# Side-chain substitutions at a nanobody interface with a tetratricopeptide repeat protein

The target is a tetratricopeptide repeat group 5 domain-containing protein from a marine sediment metagenome, possibly a single domain of it. The binder is a 118-residue nanobody (VHH). All structures and binding effects are computed estimates that await experimental confirmation.

Target sequence: MPNLTEQKRKANELRKAGNCKEALLLYRNLWKETGDKFDGAGFLHCLRKLELFDEAIVLADELIVKYPNFQNAFFVLIDSNYS

Starting design: QVQLVESGGGLVQPGGSLRLSCAASGFTFSFSVMNWYRQVPGQGLEWVTSITLKGGEVYADSVKGRFTVSRDNPKSTVSLQMNSLKPEDTGVYYCMALDFGPFFRLHWGQGTQVTVSS

Modelled complex:
Amino acid sequence: MPNLTEQKRKANELRKAGNCKEALLLYRNLWKETGDKFDGAGFLHCLRKLELFDEAIVLADELIVKYPNFQNAFFVLIDSNYS
Amino acid sequence: QVQLVESGGGLVQPGGSLRLSCAASGFTFSFSVMNWYRQVPGQGLEWVTSITLKGGEVYADSVKGRFTVSRDNPKSTVSLQMNSLKPEDTGVYYCMALDFGPFFRLHWGQGTQVTVSS
Repeated sequence: MPNLTEQKRKANELRKAGNCKEALLLYRNLWKETGDKFDGAGFLHCLRKLELFDEAIVLADELIVKYPNFQNAFFVLIDSNYS
Repeated sequence: QVQLVESGGGLVQPGGSLRLSCAASGFTFSFSVMNWYRQVPGQGLEWVTSITLKGGEVYADSVKGRFTVSRDNPKSTVSLQMNSLKPEDTGVYYCMALDFGPFFRLHWGQGTQVTVSS
């Protein structure tokens, strides 16, 4: 099992390459183990790109409660679409 | 088309109260996290409070105990009760929606001015 630092590096590489299906598996574990806001942001990005909206809503609720100051960055970091 | 329209701003003395309202249209309001932000003179945009789909309320430390956020899903409104106002609360207050509809959009209102001054 790769350590968390290696899982984070690999998850970020997969996400940037557009492979959200594989990145999601890593981000789910990273969020569970670390609770880190950037791991959560990656997790949310992948859920959105895979159109897993029910899970994305649950995660976004958790992220906003834990990191309220970071919520705008969640959407900007994951999706450049600005309405 | 999406609209968020803030109202209820104004001039109030320190220690006073104001109630802001944000009327929303053009998206499924109950599928959103609603937020209040403020632009304080000489500073960047500052998060004030959020209310989640499930009614969870989160507050910036600077406003805890003084501000209360609420939402009325049938009326598509979010409100901000601001008590014990201080001069540092002065700014333009914006309503912002995290819309979990099919496109996961951010929507911003035009803002309402709050001025706390003697």

Residues are numbered sequentially along each chain, not by an antibody scheme. The starting design lies against the target's helices. Its CDR2 loop covers target Ile57, Asp61, Val65 and Pro68, while binder Asn35 and Ser50 hydrogen-bond to target Gln71. CDR3 lays hydrophobic side chains around target Phe75 and reaches target Arg48 and Phe53. Each round modifies the working design, the best so far, and is compared with it.

## CDR2 beside target Asp61

Round 1 introduces p.Leu53Val at a CDR2 residue resting against target Ile57. In the model, binding appears unaffected, and leucine stays. Valine keeps that contact and meets target Asp61 through packing and a backbone hydrogen bond, but binder Thr52 loses its own bond to Asp61. The gains and losses may cancel.

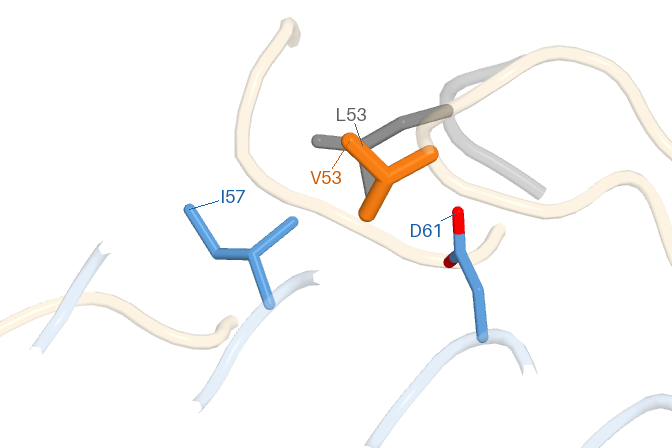
The p.Leu53Val site with target Ile57 and Asp61, showing the old side chain in gray, the new one in orange and target residues in blue. In every panel, a dashed line is a polar contact in that particular model; a bond that most other predictions lack is treated as absent in the text.

Round 2 makes p.Thr52Leu, replacing a threonine that touches and hydrogen-bonds to target Asp61. The modeled variant binds more favorably and becomes the working design. Leucine contacts target Asp61 and Ile64, and the backbone of binder Lys54 now bonds to Asp61. Covering the nonpolar Ile64 plausibly outweighs the lost hydroxyl and some lost CDR3 contacts.

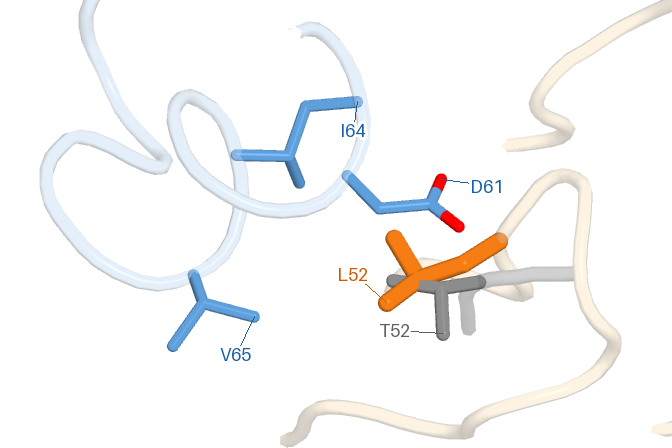
The p.Thr52Leu site with target Asp61, Ile64 and Val65.

## CDR3 and CDR2 along the helical face

Round 3 builds p.Pro102Arg, at a CDR3 proline that only grazes target Arg48. The variant is predicted to be neither stronger nor weaker and is set aside. Arginine finds no lasting partner, which may explain the lack of effect.

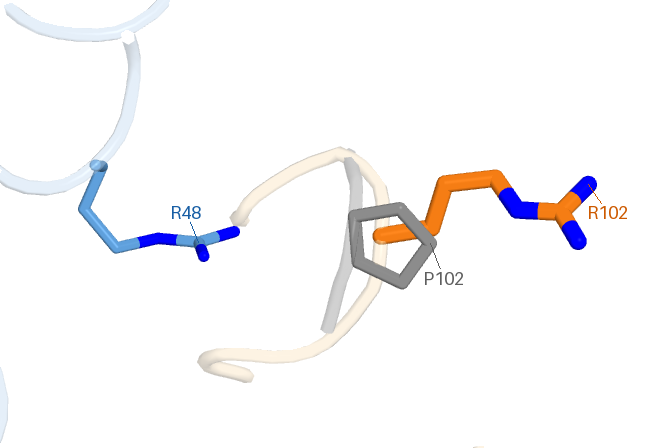
The p.Pro102Arg site with target Arg48.

Round 4 combines p.Leu52Ala and p.Leu106Gly. Leu52 contacts target Asp61 and Ile64, and Leu106 in CDR3 contacts target Asn72 and Phe75. The predicted outlook for binding is strongly negative, so both leucines remain. The binder can no longer be placed reliably. Removing nonpolar surface from both loops is a likely cause, though the share of each is unknown.

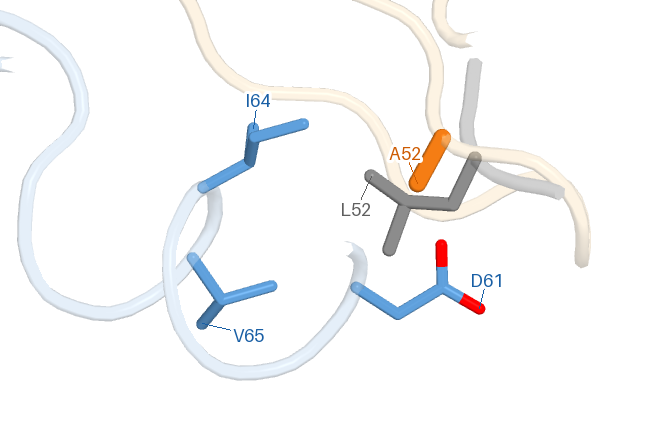
The p.Leu52Ala site with target Asp61, Ile64 and Val65.

Round 5 applies p.Leu106Pro to the same leucine beside target Asn72 and Phe75. Computed binding holds steady, and the working design is unchanged. Proline retains only the Phe75 contact, suggesting that a compact nonpolar ring is enough here.

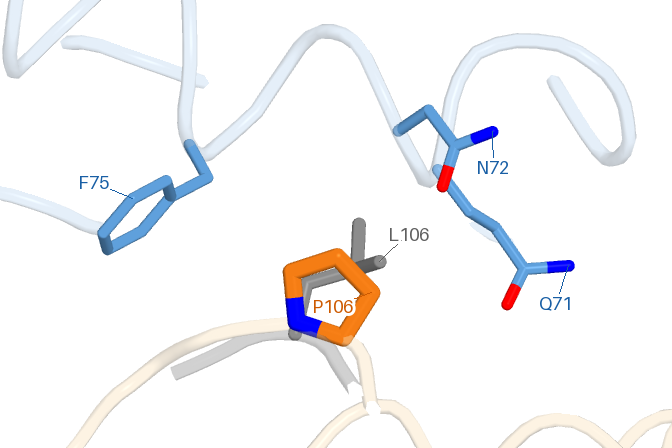
The p.Leu106Pro site with target Gln71, Asn72 and Phe75.

Round 6 pairs p.Phe100Leu, at a CDR3 residue touching target Ala60, with p.Leu106Phe, beside target Asn72 and Phe75. The modeled pair appears to impair binding and is dropped. No dependable arrangement of the complex emerges, so contacts cannot show whether the smaller residue at 100 or the larger one at 106 is responsible.

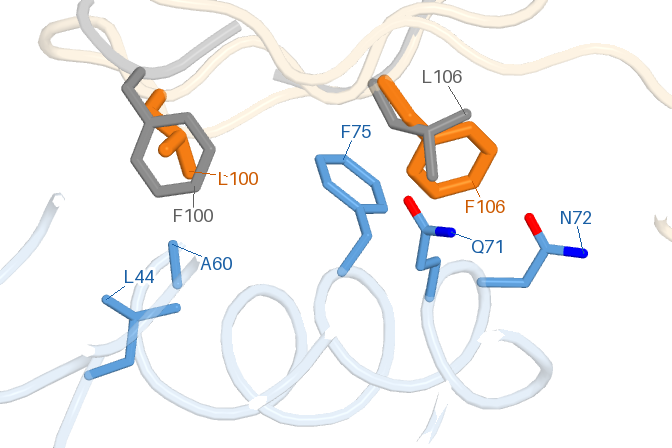
The p.Phe100Leu and p.Leu106Phe sites with target Leu44, Ala60, Gln71, Asn72 and Phe75.

Round 7 introduces p.Ser50Ile, p.Lys54His and p.Phe104Glu. Ser50 hydrogen-bonds to target Gln71, Lys54 meets target Ile57 and bonds to Asp61 through its backbone, and Phe104 lies against target Leu44, Arg48 and Phe75. The variant binds far less favorably in the model and is discarded. Its placement is uncertain. A carboxylate in a largely hydrophobic site could be costly, but no substitution is isolated.

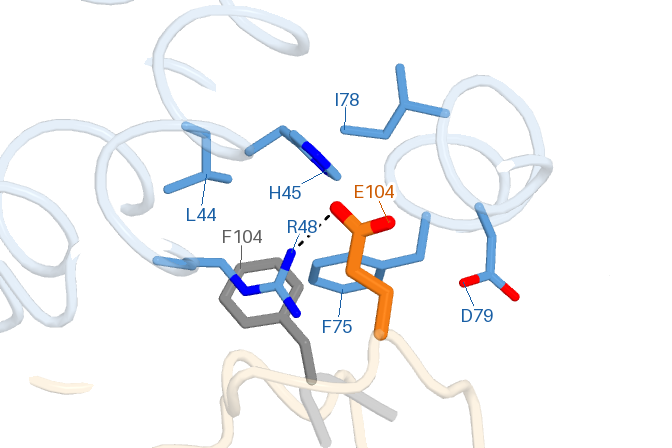
The p.Phe104Glu site with target Leu44, His45, Arg48, Phe75, Ile78 and Asp79.

Round 8 builds p.Leu106Met, again at the contact with target Asn72 and Phe75. Predicted binding is comparable, and leucine stays. Methionine keeps only the Asn72 contact, while binder Phe104 gains target Phe53 and binder Leu98 loses target Ile64. This looks like an even exchange.

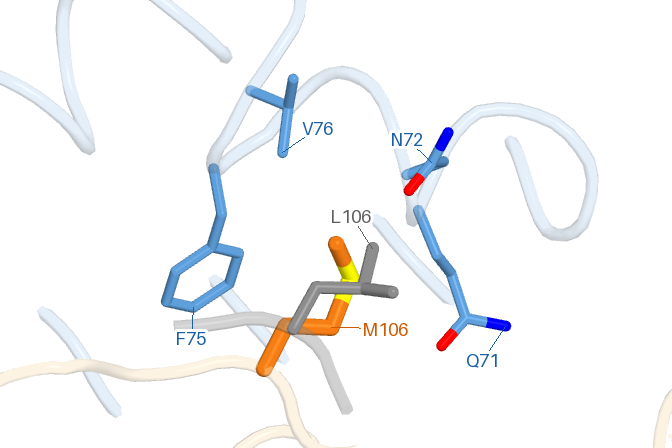
The p.Leu106Met site with target Gln71, Asn72, Phe75 and Val76.

## The surface from target Ile57 to Gln71

Round 9 combines p.Leu52Val and p.Leu53Thr. Leu52 touches target Asp61 and Ile64, while Leu53 touches target Ile57 and bonds to Asp61 through its backbone. The computed outlook is positive, and both are carried forward. Val52 adds target Val65 to its contacts, and Thr53 adds a side-chain hydrogen bond to Asp61. The pair probably suits this mixed surface by offering a hydroxyl to the acid and methyl groups to its nonpolar neighbors.

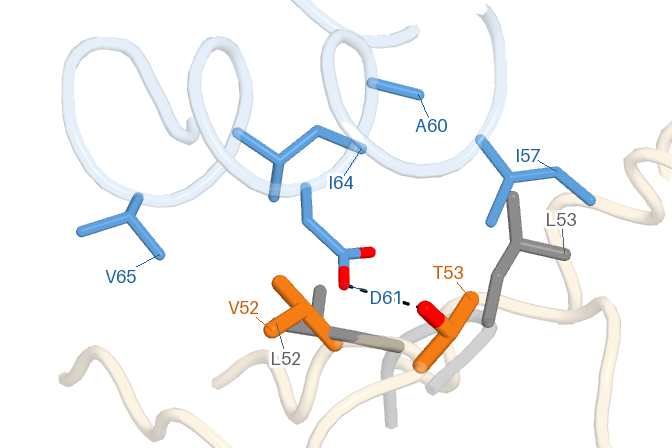
The p.Leu52Val and p.Leu53Thr sites with target Ile57, Ala60, Asp61, Ile64 and Val65.

Round 10 makes p.Val52Ile and p.Val58Thr in CDR2. Val52 contacts target Asp61, Ile64 and Val65, and Val58 also contacts Val65. Predicted binding falls sharply, and both valines remain. Isoleucine keeps the same partners, but Thr58 only brushes target Val65 and Pro68, and binder Lys54 loses its backbone bond to Asp61. Added polarity at 58, a loop nudged by Ile52, or both could be responsible.

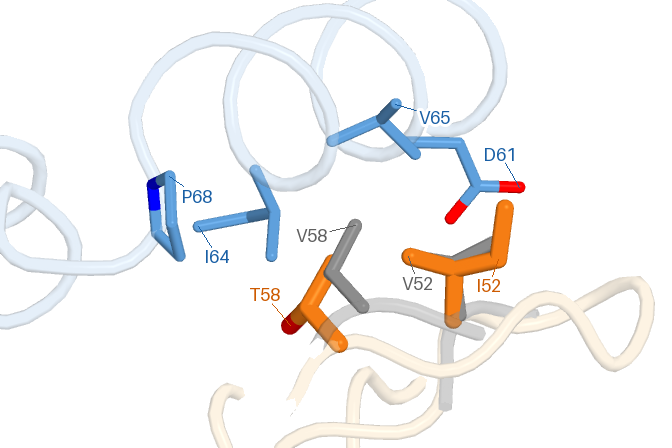
The p.Val52Ile and p.Val58Thr sites with target Asp61, Ile64, Val65 and Pro68.

Round 11 introduces p.Phe31His, p.Ser50Arg and p.Asp99Thr. Phe31 in CDR1 rests on target Ile57, Ser50 bonds to target Gln71, and Asp99 in CDR3 skims target Phe75. In the model, the set appears to impair binding severely and is dropped. His31 keeps its contact, Thr99 has no stable partner, and Arg50 reaches target Ile64 and the Pro68 backbone. The binder shifts, separating its Asn35, Trp47 and Val58 from their former partners. The long arginine may force this movement, although it is not tested alone.

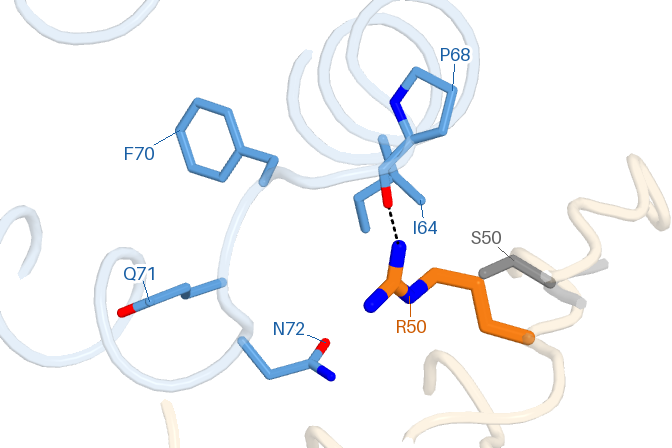
The p.Ser50Arg site with target Ile64, Pro68, Phe70, Gln71 and Asn72.

## Around target Val65 and Asn72

Round 12 combines p.Val33Ala, p.Gly56Glu and p.Leu106Met. Val33 in CDR1 touches target Ile64, Gly56 in CDR2 has no steady partner, and Leu106 now touches only target Phe75. The modeled variant binds more favorably and becomes the working design. Ala33 largely withdraws from Ile64, Glu56 takes over target Val65 from binder Val58, and Met106 spans target Asn72 and Phe75. The added reach may help, but credit cannot be divided, and methionine alone is neutral in round 8.

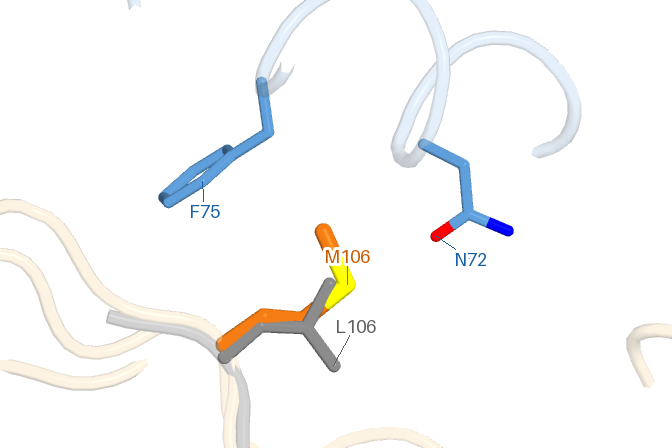
The p.Leu106Met site with target Asn72 and Phe75.

Round 13 builds p.Ser50Leu with p.Met106Lys, replacing the serine bonded to target Gln71 and the methionine against target Asn72 and Phe75. The variant is predicted to be no stronger or weaker and is not kept. Leu50 contacts target Pro68, while Lys106 hydrogen-bonds to Asn72 and still lies against Phe75. The serine's bond therefore seems dispensable when other contacts compensate.

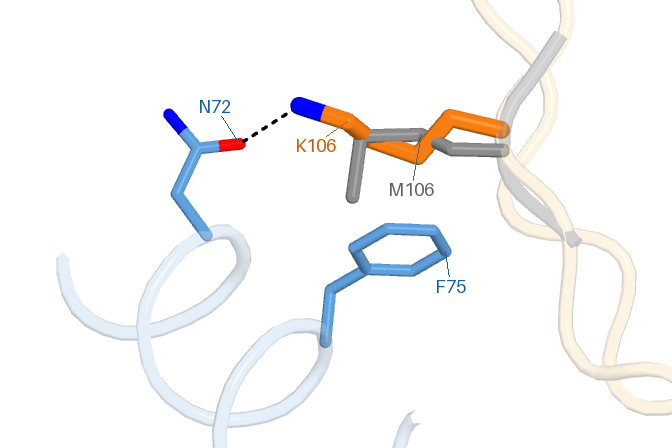
The p.Met106Lys site with target Asn72 and Phe75.

Round 14 applies p.Glu56Arg to the residue resting on target Val65. The predicted outlook is neutral, and glutamate stays. Arginine makes the same contact, suggesting that the side chain's aliphatic stem matters more than its charge.

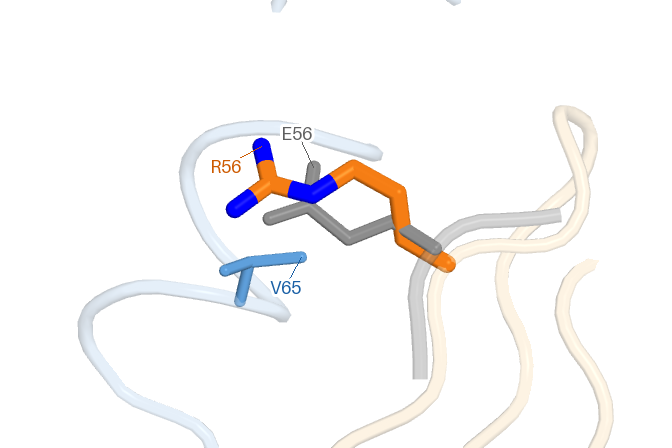
The p.Glu56Arg site with target Val65.

## Target Gln71 and Arg48

Round 15 makes p.Ser50Tyr alone, at the serine bonded to target Gln71. Computed binding drops steeply, and serine remains. Tyrosine lies against target Ile64 and bonds to its backbone, but binder Trp47 and Val58 lose target Pro68, and binder Val52 loses target Val65. Since leucine is tolerated in round 13, the likely problem is a bulky ring prying the surfaces apart.

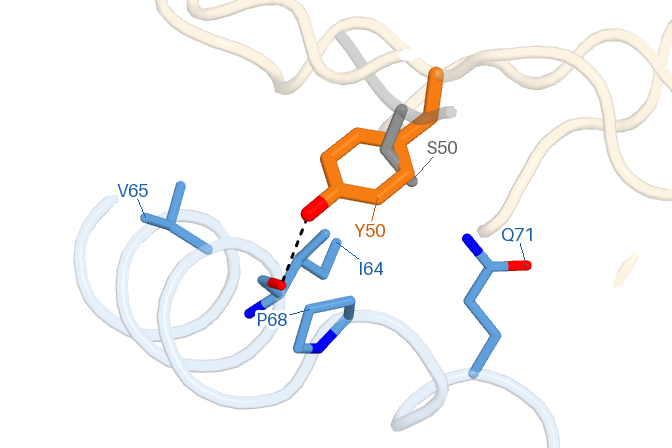
The p.Ser50Tyr site with target Ile64, Val65, Pro68 and Gln71.

Round 16 pairs p.Phe100Leu with p.Pro102Arg. Phe100 now contacts target Ile57, Ala60, Ile64 and Phe75, while Pro102 makes only a glancing contact with target Arg48. The modeled pair appears to enhance binding, and both are carried forward. Leu100 keeps Ala60, Arg102 lies against target Phe53, and both backbones hydrogen-bond to Arg48. A smaller side chain and release from proline's constraint may let the loop settle there. Neither substitution is part of a gain in round 3 or 6, so the benefit probably depends on the pairing or on intervening changes.

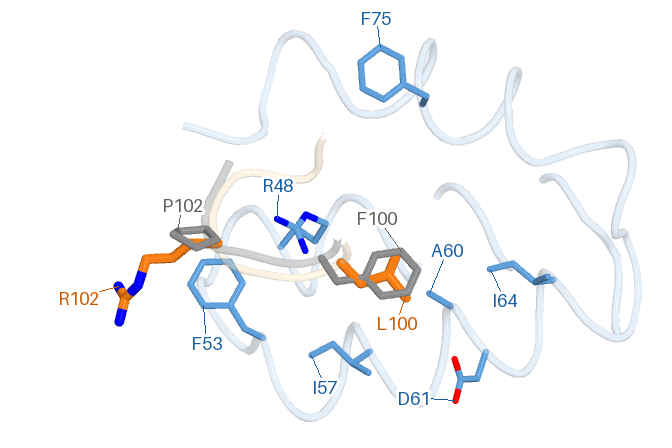
The p.Phe100Leu and p.Pro102Arg sites with target Arg48, Phe53, Ile57, Ala60, Asp61, Ile64 and Phe75.

## The CDR2 turn and CDR3 tip

Round 17 introduces p.Lys54Ser and p.Phe103Glu. Lys54 bonds to target Asp61 through its backbone, and Phe103 lightly brushes target Arg48. The modeled variant binds as favorably as the working design, which is retained. Both contacts persist, and Glu103 forms no salt bridge, so neither side chain seems to contribute much.

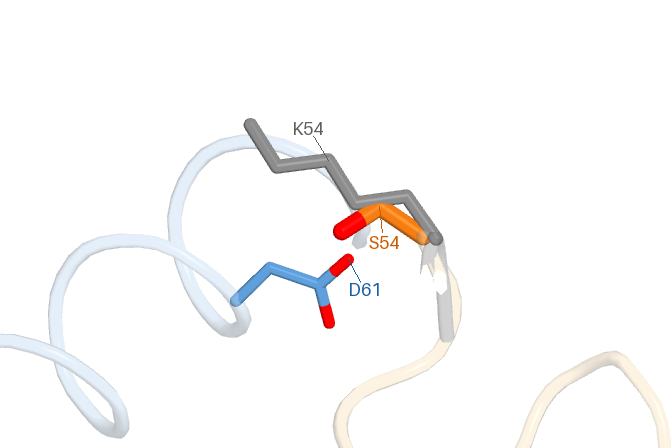
The p.Lys54Ser site with target Asp61.

Round 18 builds p.Gly55Asp with p.Phe103Glu. Gly55 has no stable target contact, and Phe103 sits at the fringe of target Arg48. The variant is predicted to be a much weaker binder and is discarded. Neither new residue engages the target. Despite new contacts elsewhere, binder Phe31 and Thr53 lose target Ile57, and binder Val52 loses target Val65. Because Glu103 is tolerated in round 17, Asp55 is the likelier cause.

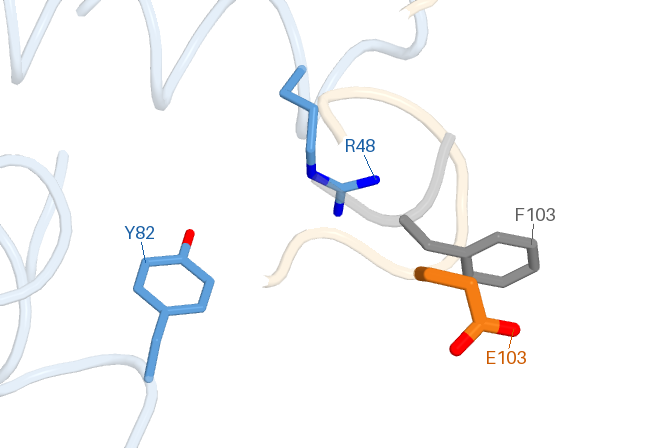
The p.Phe103Glu site with target Arg48 and Tyr82.

Round 19 applies p.Gly55Asp alone to this glycine without a target partner. The predicted outlook is strongly negative, and glycine stays. Aspartate makes no steady contact, yet binder Phe31 and Val52 lose the same partners as before, and binder Thr53 loses its backbone bond to target Asp61. This substitution thus suffices for a large loss, perhaps because the turn needs backbone angles that glycine adopts most easily.

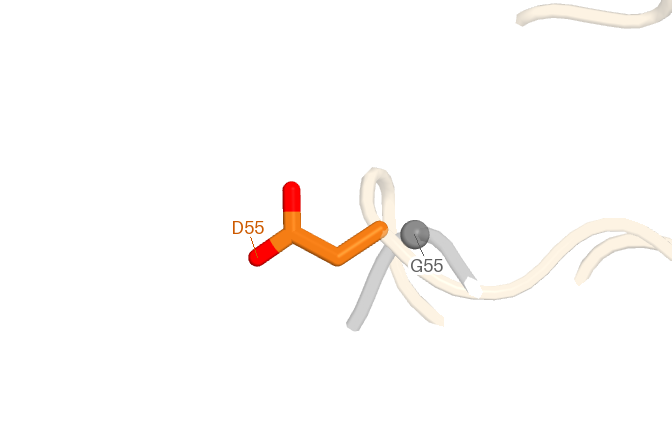
The p.Gly55Asp site, with no target residue close enough to be drawn.

## What the predictions favor

The best design comes from round 16. It carries p.Val33Ala, p.Thr52Val, p.Leu53Thr, p.Gly56Glu, p.Phe100Leu, p.Pro102Arg and p.Leu106Met. It is predicted to bind far better than the starting design, with a confidently modeled interface.

Final design: QVQLVESGGGLVQPGGSLRLSCAASGFTFSFSAMNWYRQVPGQGLEWVTSIVTKGEEVYADSVKGRFTVSRDNPKSTVSLQMNSLKPEDTGVYYCMALDLGRFFRMHWGQGTQVTVSS

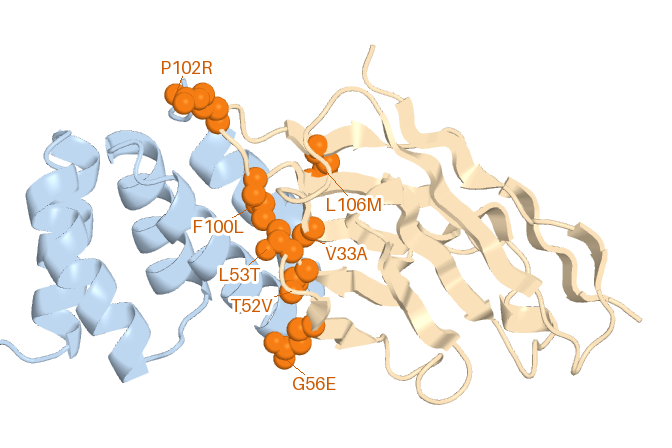
The whole final complex, with the target in pale blue, the binder in pale orange and side chains that differ from the start as orange spheres.

The predictions favor a CDR2 that covers target Ile57, Ile64, Val65 and Pro68 while hydrogen-bonding to target Asp61. On the binder, this means valine or leucine at 52, threonine at 53 alongside Val52, glycine at 55, a long side chain of either charge at 56 and valine at 58. Binder Phe31 and Trp47 flank this patch, and Asn35 and a small residue at 50 engage target Gln71.

In CDR3, they favor Leu100 together with Arg102, with the backbone from 100 to 102 bonding to target Arg48. Binder Phe104 supplies an aromatic ring against target Arg48, Phe75 and Ile78. Position 106 accepts leucine, methionine, proline or lysine, and positions 54 and 103 appear permissive.

The clearest substitutions to avoid are tyrosine at binder position 50 and aspartate at 55. Arginine or isoleucine at 50, alanine at 52, isoleucine at 52 with threonine at 58, glutamate at 104, and glycine or phenylalanine at 106 also warrant caution, although their predicted losses arise only in combinations.